# Side-chain requirements of a minibinder against a mycobacterial methyltransferase type 11 domain-containing protein

The target, a methyltransferase type 11 domain-containing protein from Mycobacteriaceae, is represented by this sequence: MEGDAQALRFEDDSFDRVISAIGHMFAPDHQRAADELRRVCRPDGRIAIACWTPEGPIGSMFKTVGSISPPPPEGFQSPLLWGTEDHVRELLGGTIEFERHSVEFREPSPESYADFMLTSFPPLIAARAQLGEQLVRDTYLGWVIDVNEATDGTLYYRGEYLVAVA

The starting design is a 78-residue minibinder: MKFSKKEKKLLKEIEEIDKEIKEGAKKKKKDENADPEKLLDFSKVRVVELDGFAIIIFPPPGKYTIYYIKYLLFYLNQ

Predicted structure:
Amino acid sequence: MEGDAQALRFEDDSFDRVISAIGHMFAPDHQRAADELRRVCRPDGRIAIACWTPEGPIGSMFKTVGSISPPPPEGFQSPLLWGTEDHVRELLGGTIEFERHSVEFREPSPESYADFMLTSFPPLIAARAQLGEQLVRDTYLGWVIDVNEATDGTLYYRGEYLVAVA
Amino acid sequence: MKFSKKEKKLLKEIEEIDKEIKEGAKKKKKDENADPEKLLDFSKVRVVELDGFAIIIFPPPGKYTIYYIKYLLFYLNQ
């Protein structure tokens, strides 16, 4: 079903297990998104979230695209803050276990990957509308090429994420 | 990795969502003139619920989202 990370359409204490696979990371109000995860999870339930780290290649993607973007509005909270333990502790409270992991990105080419992301990833869709198609595509594809570890014409890179379990 | 029957159902449902989002993404390619304020509010998510589980996914899920969900399910079973 479709939903809003800042206003989930469930009652309090509805679930034993709440999993957010990057699902909360891009919501503009981090505390509101965190409060919703806690609210829908039963008090004796568990929450597991995965968030890209600022130190990983995805962090560099934010920096690269950010370099052509206007300054964010006052009070903007970077999604990458979710990839830091202190920020997650501030938002969720309680005892939280953390672990760092990587996921492999494997695609037929940098270009096919970039074109898919440009048409399906909401922040890039927004950037294209705001800054123009060619500039955003060239910038994003440039980042994909920079992080590509493959030399055979395919794409391979490892995205680092922080797992937090509350 | 060992997954329960319930967890296997959740993973299959997420794979179906991935297919839906990929089809919708092709259509969204023509939404270049969408409201900029609306484009900056990325709180829109997909939610899969089954038997006491909720899984919150920021689109596009792709095969990479399935990978972390499998890991998160494993981690919660410890």

The site combines exposed backbone with nonpolar surface. The binder's first strand pairs with the target's N-terminus, and its second with target Arg17 to Ala21. Binder loops reach target Phe26, Phe121, Pro122 and Pro123, while the binder's fourth helix lies across a sheet bearing target Ile19, Ala48, Val103 and Val163.

All structures and outcomes here are computed, and none has been tested experimentally. Each trial makes substitutions in the incumbent, the best binder design so far.

## 1. p.Glu32Lys, p.Ser43Trp and p.Leu76Tyr

The variant carrying p.Glu32Lys, p.Ser43Trp and p.Leu76Tyr is dropped; it is predicted to bind far worse. No reliable complex emerges. In the incumbent, binder Glu32 lies near target Glu133, binder Ser43 hydrogen-bonds to target Asp4, and binder Leu76 rests against target Ile19 and Ala48. Either new ring might crowd its site, but the effects cannot be separated.

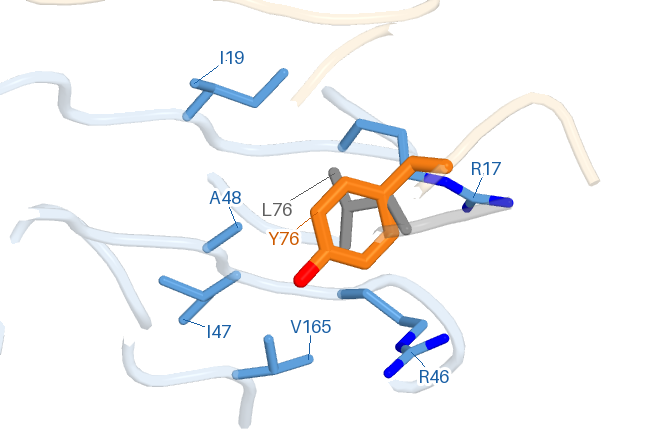
The p.Leu76Tyr site, with the old side chain gray, the new one orange, and target residues including Arg17, Ile19 and Ala48 blue. Throughout, dashed lines are the polar contacts of just the one model drawn; the text goes by what most predictions agree on, which may be fewer bonds.

## 2. p.Phe42Leu, p.Val45Pro and p.Phe53Tyr

For p.Phe42Leu, p.Val45Pro and p.Phe53Tyr, predicted binding is weakened relative to the incumbent. Binder Phe42 covers target Phe26, Pro122, Pro123 and Ala126, whereas leucine reaches only Pro123. Binder Tyr53 loses target Ile19, and binder Pro45 keeps valine's contacts. Reduced nonpolar coverage is a plausible shared cause.

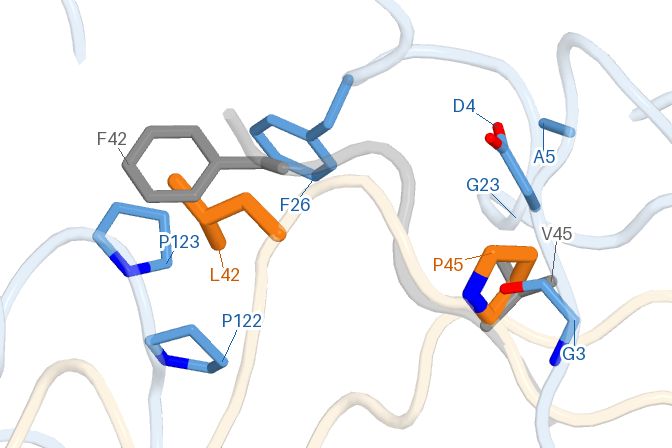
The p.Val45Pro and p.Phe42Leu sites with target Gly3, Ala5, Phe26 and Pro123.

## 3. p.Glu32His, p.Val45Gln and p.Arg46Val

The predicted outcome of p.Glu32His, p.Val45Gln and p.Arg46Val for engagement of the target is a large loss. The binder can no longer be placed with confidence. Its Val45 and Arg46 normally lie along target Glu2 to Ala5, so disturbed strand pairing is possible, though no substitution is isolated.

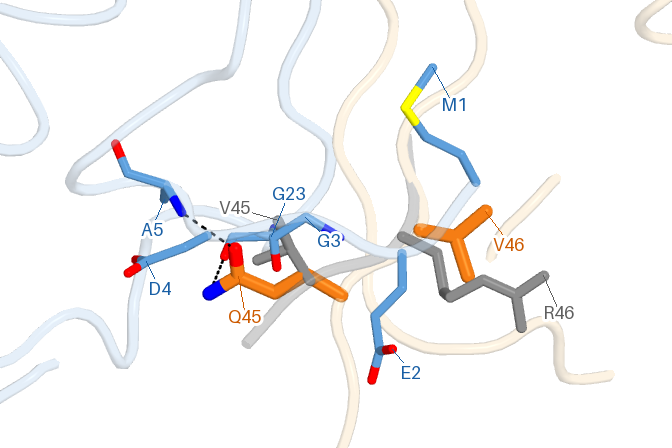
The p.Val45Gln and p.Arg46Val sites with target Met1 to Ala5.

## 4. p.Ala25Ser and p.Glu49Pro

After p.Ala25Ser and p.Glu49Pro, the binder is expected to gain affinity over the incumbent. Where alanine only grazes the surface, binder Ser25 hydrogen-bonds to the backbone of target Thr119. Binder Glu49 lies against target Phe10 and Phe15; proline retains the latter contact, and its nonpolar ring may suit this aromatic patch. Either change could be responsible, and both are carried forward.

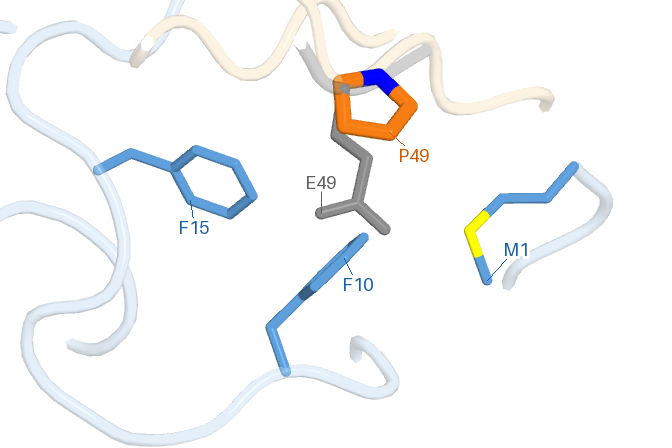
The p.Glu49Pro site with target Met1, Phe10 and Phe15.

## 5. p.Ala54Val, p.Ile57Pro and p.Pro59Phe

What is modelled here is p.Ala54Val with p.Ile57Pro and p.Pro59Phe, and the combination appears to impair binding severely. Binder Val54 adds target Phe10 and Val18, and binder Phe59 meets target Pro122, but binder Phe58 loses target Gly23 and Phe26. These exchanges hardly explain so large a loss. Proline, lacking an amide hydrogen, may unsettle the binder's second strand.

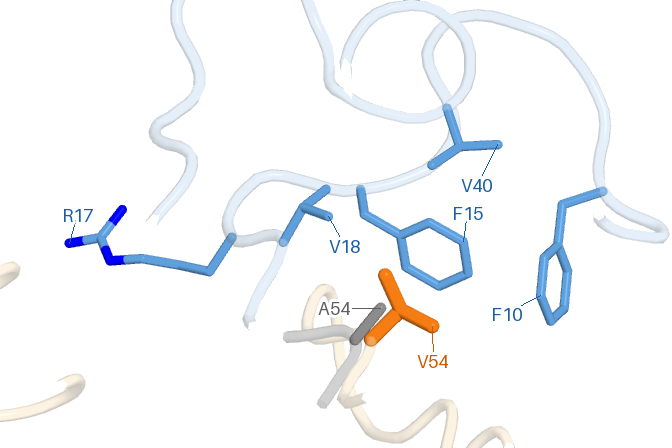
The p.Ala54Val site with target Phe10, Phe15 and Val18.

## 6. p.Ile56His, p.Tyr68Ala and p.Tyr71His

The p.Ile56His, p.Tyr68Ala and p.Tyr71His variant is discarded; it is predicted to bind worse. Both histidines make hydrogen bonds to the target. However, binder Tyr68 spans target Ala21, Ile22, Trp52, Val103 and Tyr161, a surface that alanine scarcely reaches. Losing that ring probably contributes, although the histidines may carry costs too.

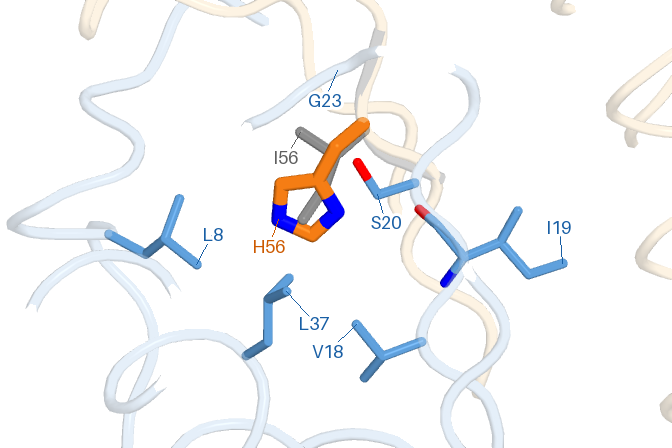
The p.Ile56His site with target Leu8, Ile19, Ser20 and Leu37.

## 7. p.Phe42Ala and p.Val47Ile

For p.Phe42Ala and p.Val47Ile, the prediction is weaker binding than the incumbent's. Binder Ile47 reproduces valine's contacts with target Met1 and Phe10. Binder Ala42 keeps target Phe26 but gives up Pro122, Pro123 and Ala126. As in trial 2, this suggests that the target's prolines favor an aromatic partner, though neither trial changes position 42 alone.

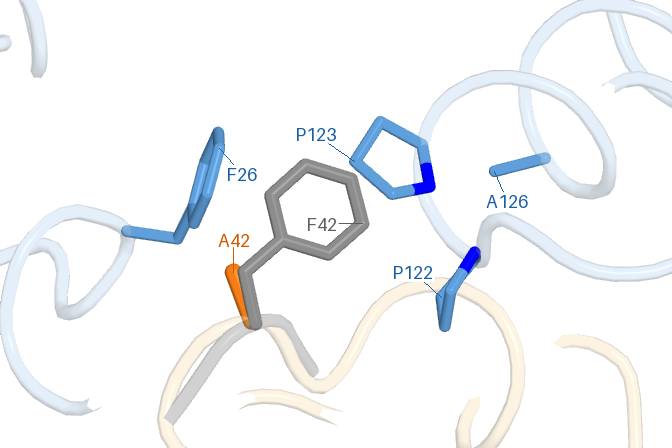
The p.Phe42Ala site with target Phe26, Pro122, Pro123 and Ala126.

## 8. p.Tyr64Ile

The computed outcome of p.Tyr64Ile for target engagement is a loss. Binder Tyr64 hydrogen-bonds to target Glu107 and the backbone of target Arg106. Isoleucine instead lies against target Trp52, Val103 and Phe105, and binder Lys63 also loses its bond to that backbone. The new nonpolar contacts apparently cannot replace the polar ones.

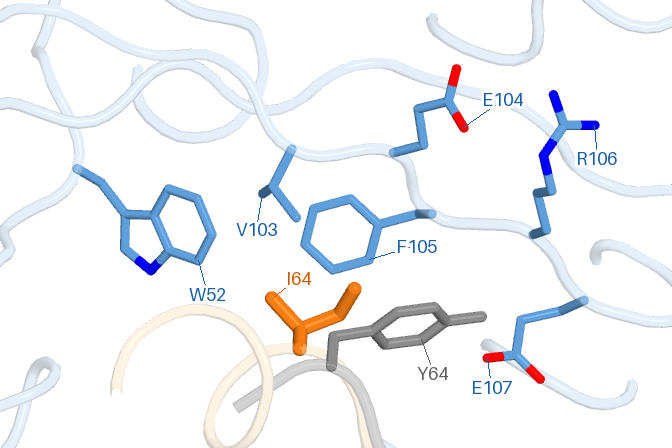
The p.Tyr64Ile site with target Trp52 and Val103 to Glu107.

## 9. p.Gly52His and p.Phe58Ser

After p.Gly52His and p.Phe58Ser, the binder is expected to lose affinity relative to the incumbent. Binder His52 trades a backbone bond with target Arg17 for a hydrogen bond to target Ser14. Binder Ser58 abandons phenylalanine's contacts with target Phe26, Phe121, Pro122 and Pro123. Uncovering this hydrophobic patch seems costly, though His52 may share the responsibility.

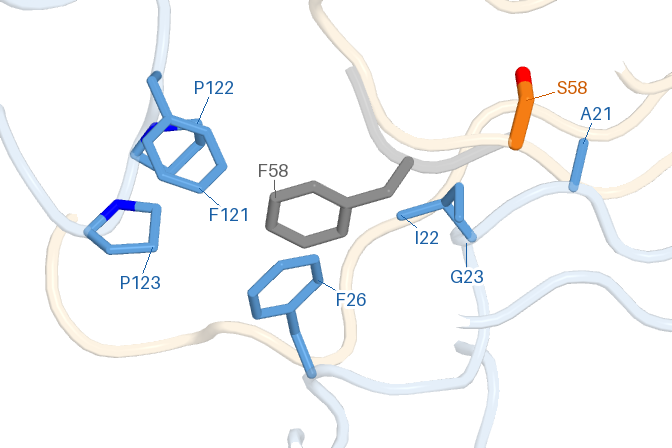
The p.Phe58Ser site with target Phe26, Phe121, Pro122 and Pro123.

## 10. p.Phe53Gln

The substitution modelled here is p.Phe53Gln, and it appears to impair binding greatly. No dependable bound arrangement is found. Binder Phe53 lies against target Arg17 and Ile19, and a flexible polar amide presumably replaces this ring poorly, whether at the interface or within the binder's own fold.

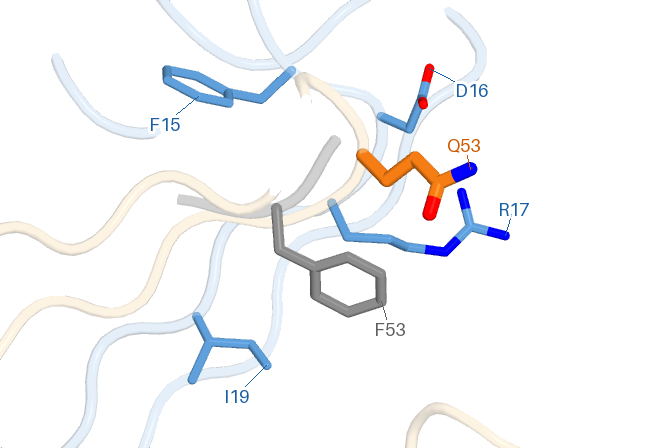
The p.Phe53Gln variant laid onto the earlier design's pose, with target Phe15, Asp16, Arg17 and Ile19.

## 11. p.Phe58Ile, p.Pro59Trp and p.Thr65Asn

The p.Phe58Ile, p.Pro59Trp and p.Thr65Asn variant is kept; it is predicted to bind better. Binder Ile58 largely withdraws from the hydrophobic patch, but binder Trp59 settles against target Ile22, Phe26, Phe121 and Pro122, where proline made only glancing contact. Binder Asn65 has no consistent target partner. Comparison with trial 9 suggests that the patch needs a large ring, which either position can supply. All three substitutions go forward, their individual contributions unresolved.

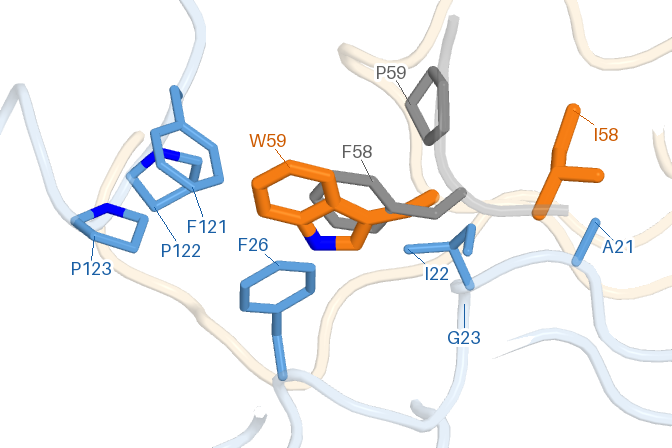
The p.Phe58Ile and p.Pro59Trp sites, with the old binder laid onto the new pose beside target Ile22, Phe26, Phe121 and Pro122.

## 12. p.Leu72Gln

For p.Leu72Gln, computed binding is weakened relative to the incumbent. Binder Leu72 sits among target Ile19, Ala21, Ala48, Ile49, Ala50 and Val163. Glutamine hydrogen-bonds to the backbone of target Ser20 and Ala48 but loses Ala21, Ile49 and Val163. Those bonds probably fail to repay the cost of removing an amide from water.

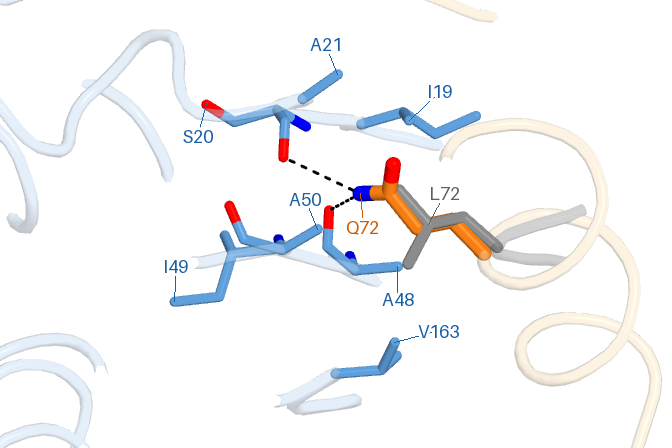
The p.Leu72Gln site with target Ile19, Ser20, Ala48 and Val163.

## 13. p.Lys29Asn

The predicted outcome of p.Lys29Asn for target engagement is essentially no change. Neither side chain at this binder loop position contacts the target persistently, which may explain the indifference. The incumbent keeps Lys29.

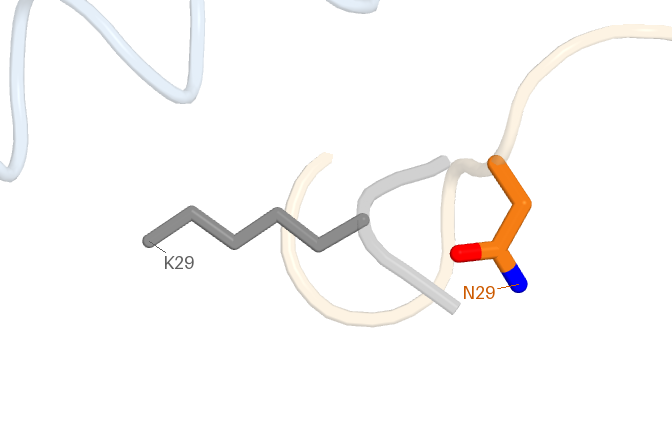
The p.Lys29Asn site, with the old binder laid onto the new pose and no target residue near enough to draw.

## 14. p.Ser25Met, p.Pro49Thr and p.Leu76Phe

After p.Ser25Met, p.Pro49Thr and p.Leu76Phe, the binder is expected to show a large loss in affinity. Binder residue 25 moves from target Phe116 to Ser120, binder Thr49 loses target Met1, and binder Phe76 adds target Ile47 to leucine's contacts. Binder Tyr64 also loses its bond to target Arg106. The bulkier residue 76 might displace the helix, but both substitutions from trial 4 are overwritten too, leaving the cause open.

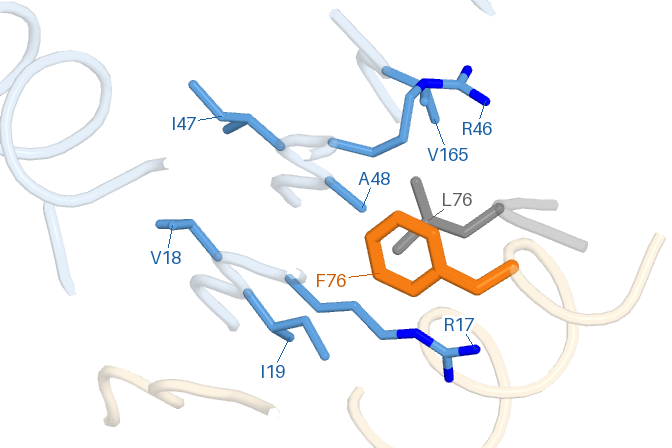
The p.Leu76Phe site with target Arg17, Ile19, Arg46, Ile47 and Ala48.

## 15. p.Leu76Asp

What is modelled in this case is p.Leu76Asp, and it appears to impair binding severely. The variant yields no trustworthy complex. Binder Leu76 touches target Arg17 and Arg46, which might seem to invite an acid, but it also covers target Ile19 and Ala48. Nonpolar fit seems to matter more here than complementary charge.

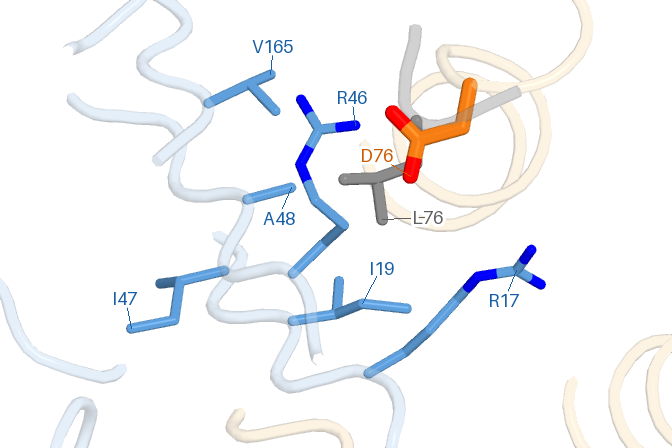
The p.Leu76Asp site with target Arg17, Ile19, Arg46 and Ala48.

## 16. p.Ala54Ile

The p.Ala54Ile variant is set aside; it is predicted to bind worse. By this stage the incumbent's second strand is modelled one residue out of its starting register, with binder Ala54 simply resting on target Arg17. Isoleucine reaches target Phe10, Phe15 and Val18 and restores the original backbone pairing, while binder Phe53 loses its backbone bonds and binder Ser25 leaves target Phe116. A branched residue here, as in trial 5, may favor a register that suits the present design less well.

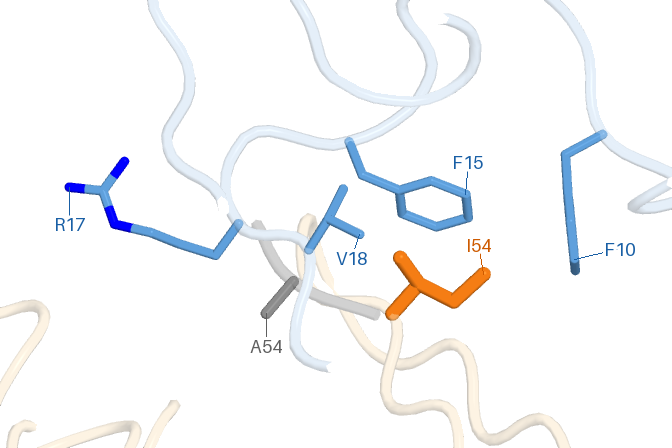
The p.Ala54Ile site, with the old binder laid onto the new pose beside target Phe10, Phe15, Arg17 and Val18.

## 17. p.Tyr71Arg

For p.Tyr71Arg, predicted binding is improved relative to the incumbent, and the substitution is retained. Both side chains lie against target His101, and some packing is lost elsewhere, so the contacts do not explain the gain. Attraction to nearby target Glu99 is conceivable, but no salt bridge is modelled.

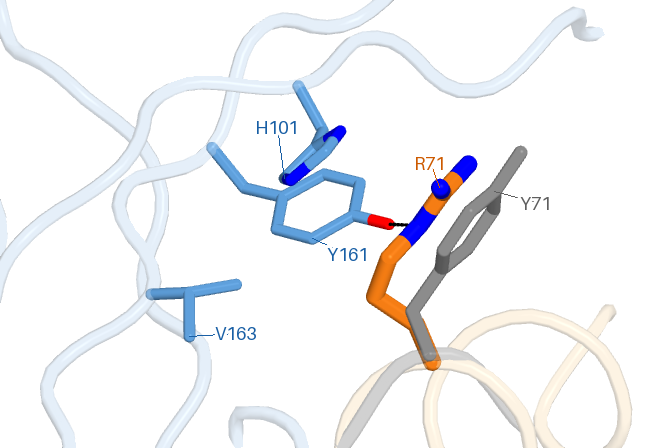
The p.Tyr71Arg site with target His101, Tyr161 and Val163.

## The resulting design and what the target favors

The best design is that of trial 17, carrying p.Ala25Ser, p.Glu49Pro, p.Phe58Ile, p.Pro59Trp, p.Thr65Asn and p.Tyr71Arg. It has a confidently modelled interface and is predicted to bind far better than the start.

Its sequence is: MKFSKKEKKLLKEIEEIDKEIKEGSKKKKKDENADPEKLLDFSKVRVVPLDGFAIIIIWPPGKYNIYYIKRLLFYLNQ

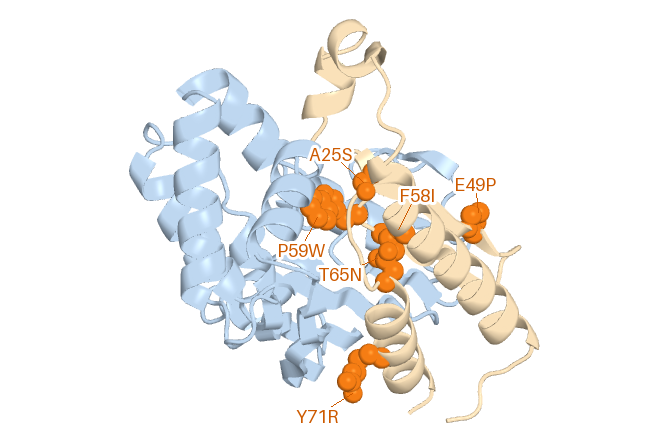
The final complex, with the target pale blue, the binder pale orange, and side chains that differ from the start as orange spheres.

The predictions favor a binder that pairs with the target's exposed backbone, here through binder Ser43, Val45 and Val47 at the target's N-terminus and binder Phe53, Ile55 and Ile57 along target Asp16 to Ala21. Single substitutions give the firmest guidance on binder side chains: phenylalanine at 53, a small residue at 54, a hydrogen-bonding tyrosine at 64, arginine over tyrosine at 71, and nonpolar leucines at 72 and 76.

Combined substitutions point more tentatively to aromatic rings at binder position 42 and at 58 or 59, covering the patch around target Phe26 and Pro122, and at binder position 68 beside target Trp52. They also support binder Ser25 and Pro49 as a pair.

The predictions disfavor polar replacements at binder positions 53, 72 and 76, and loss of the hydrogen bonds at 64. With less certainty, they also argue against proline within the second strand, bulky rings at 76, and removing an aromatic contact without supplying another.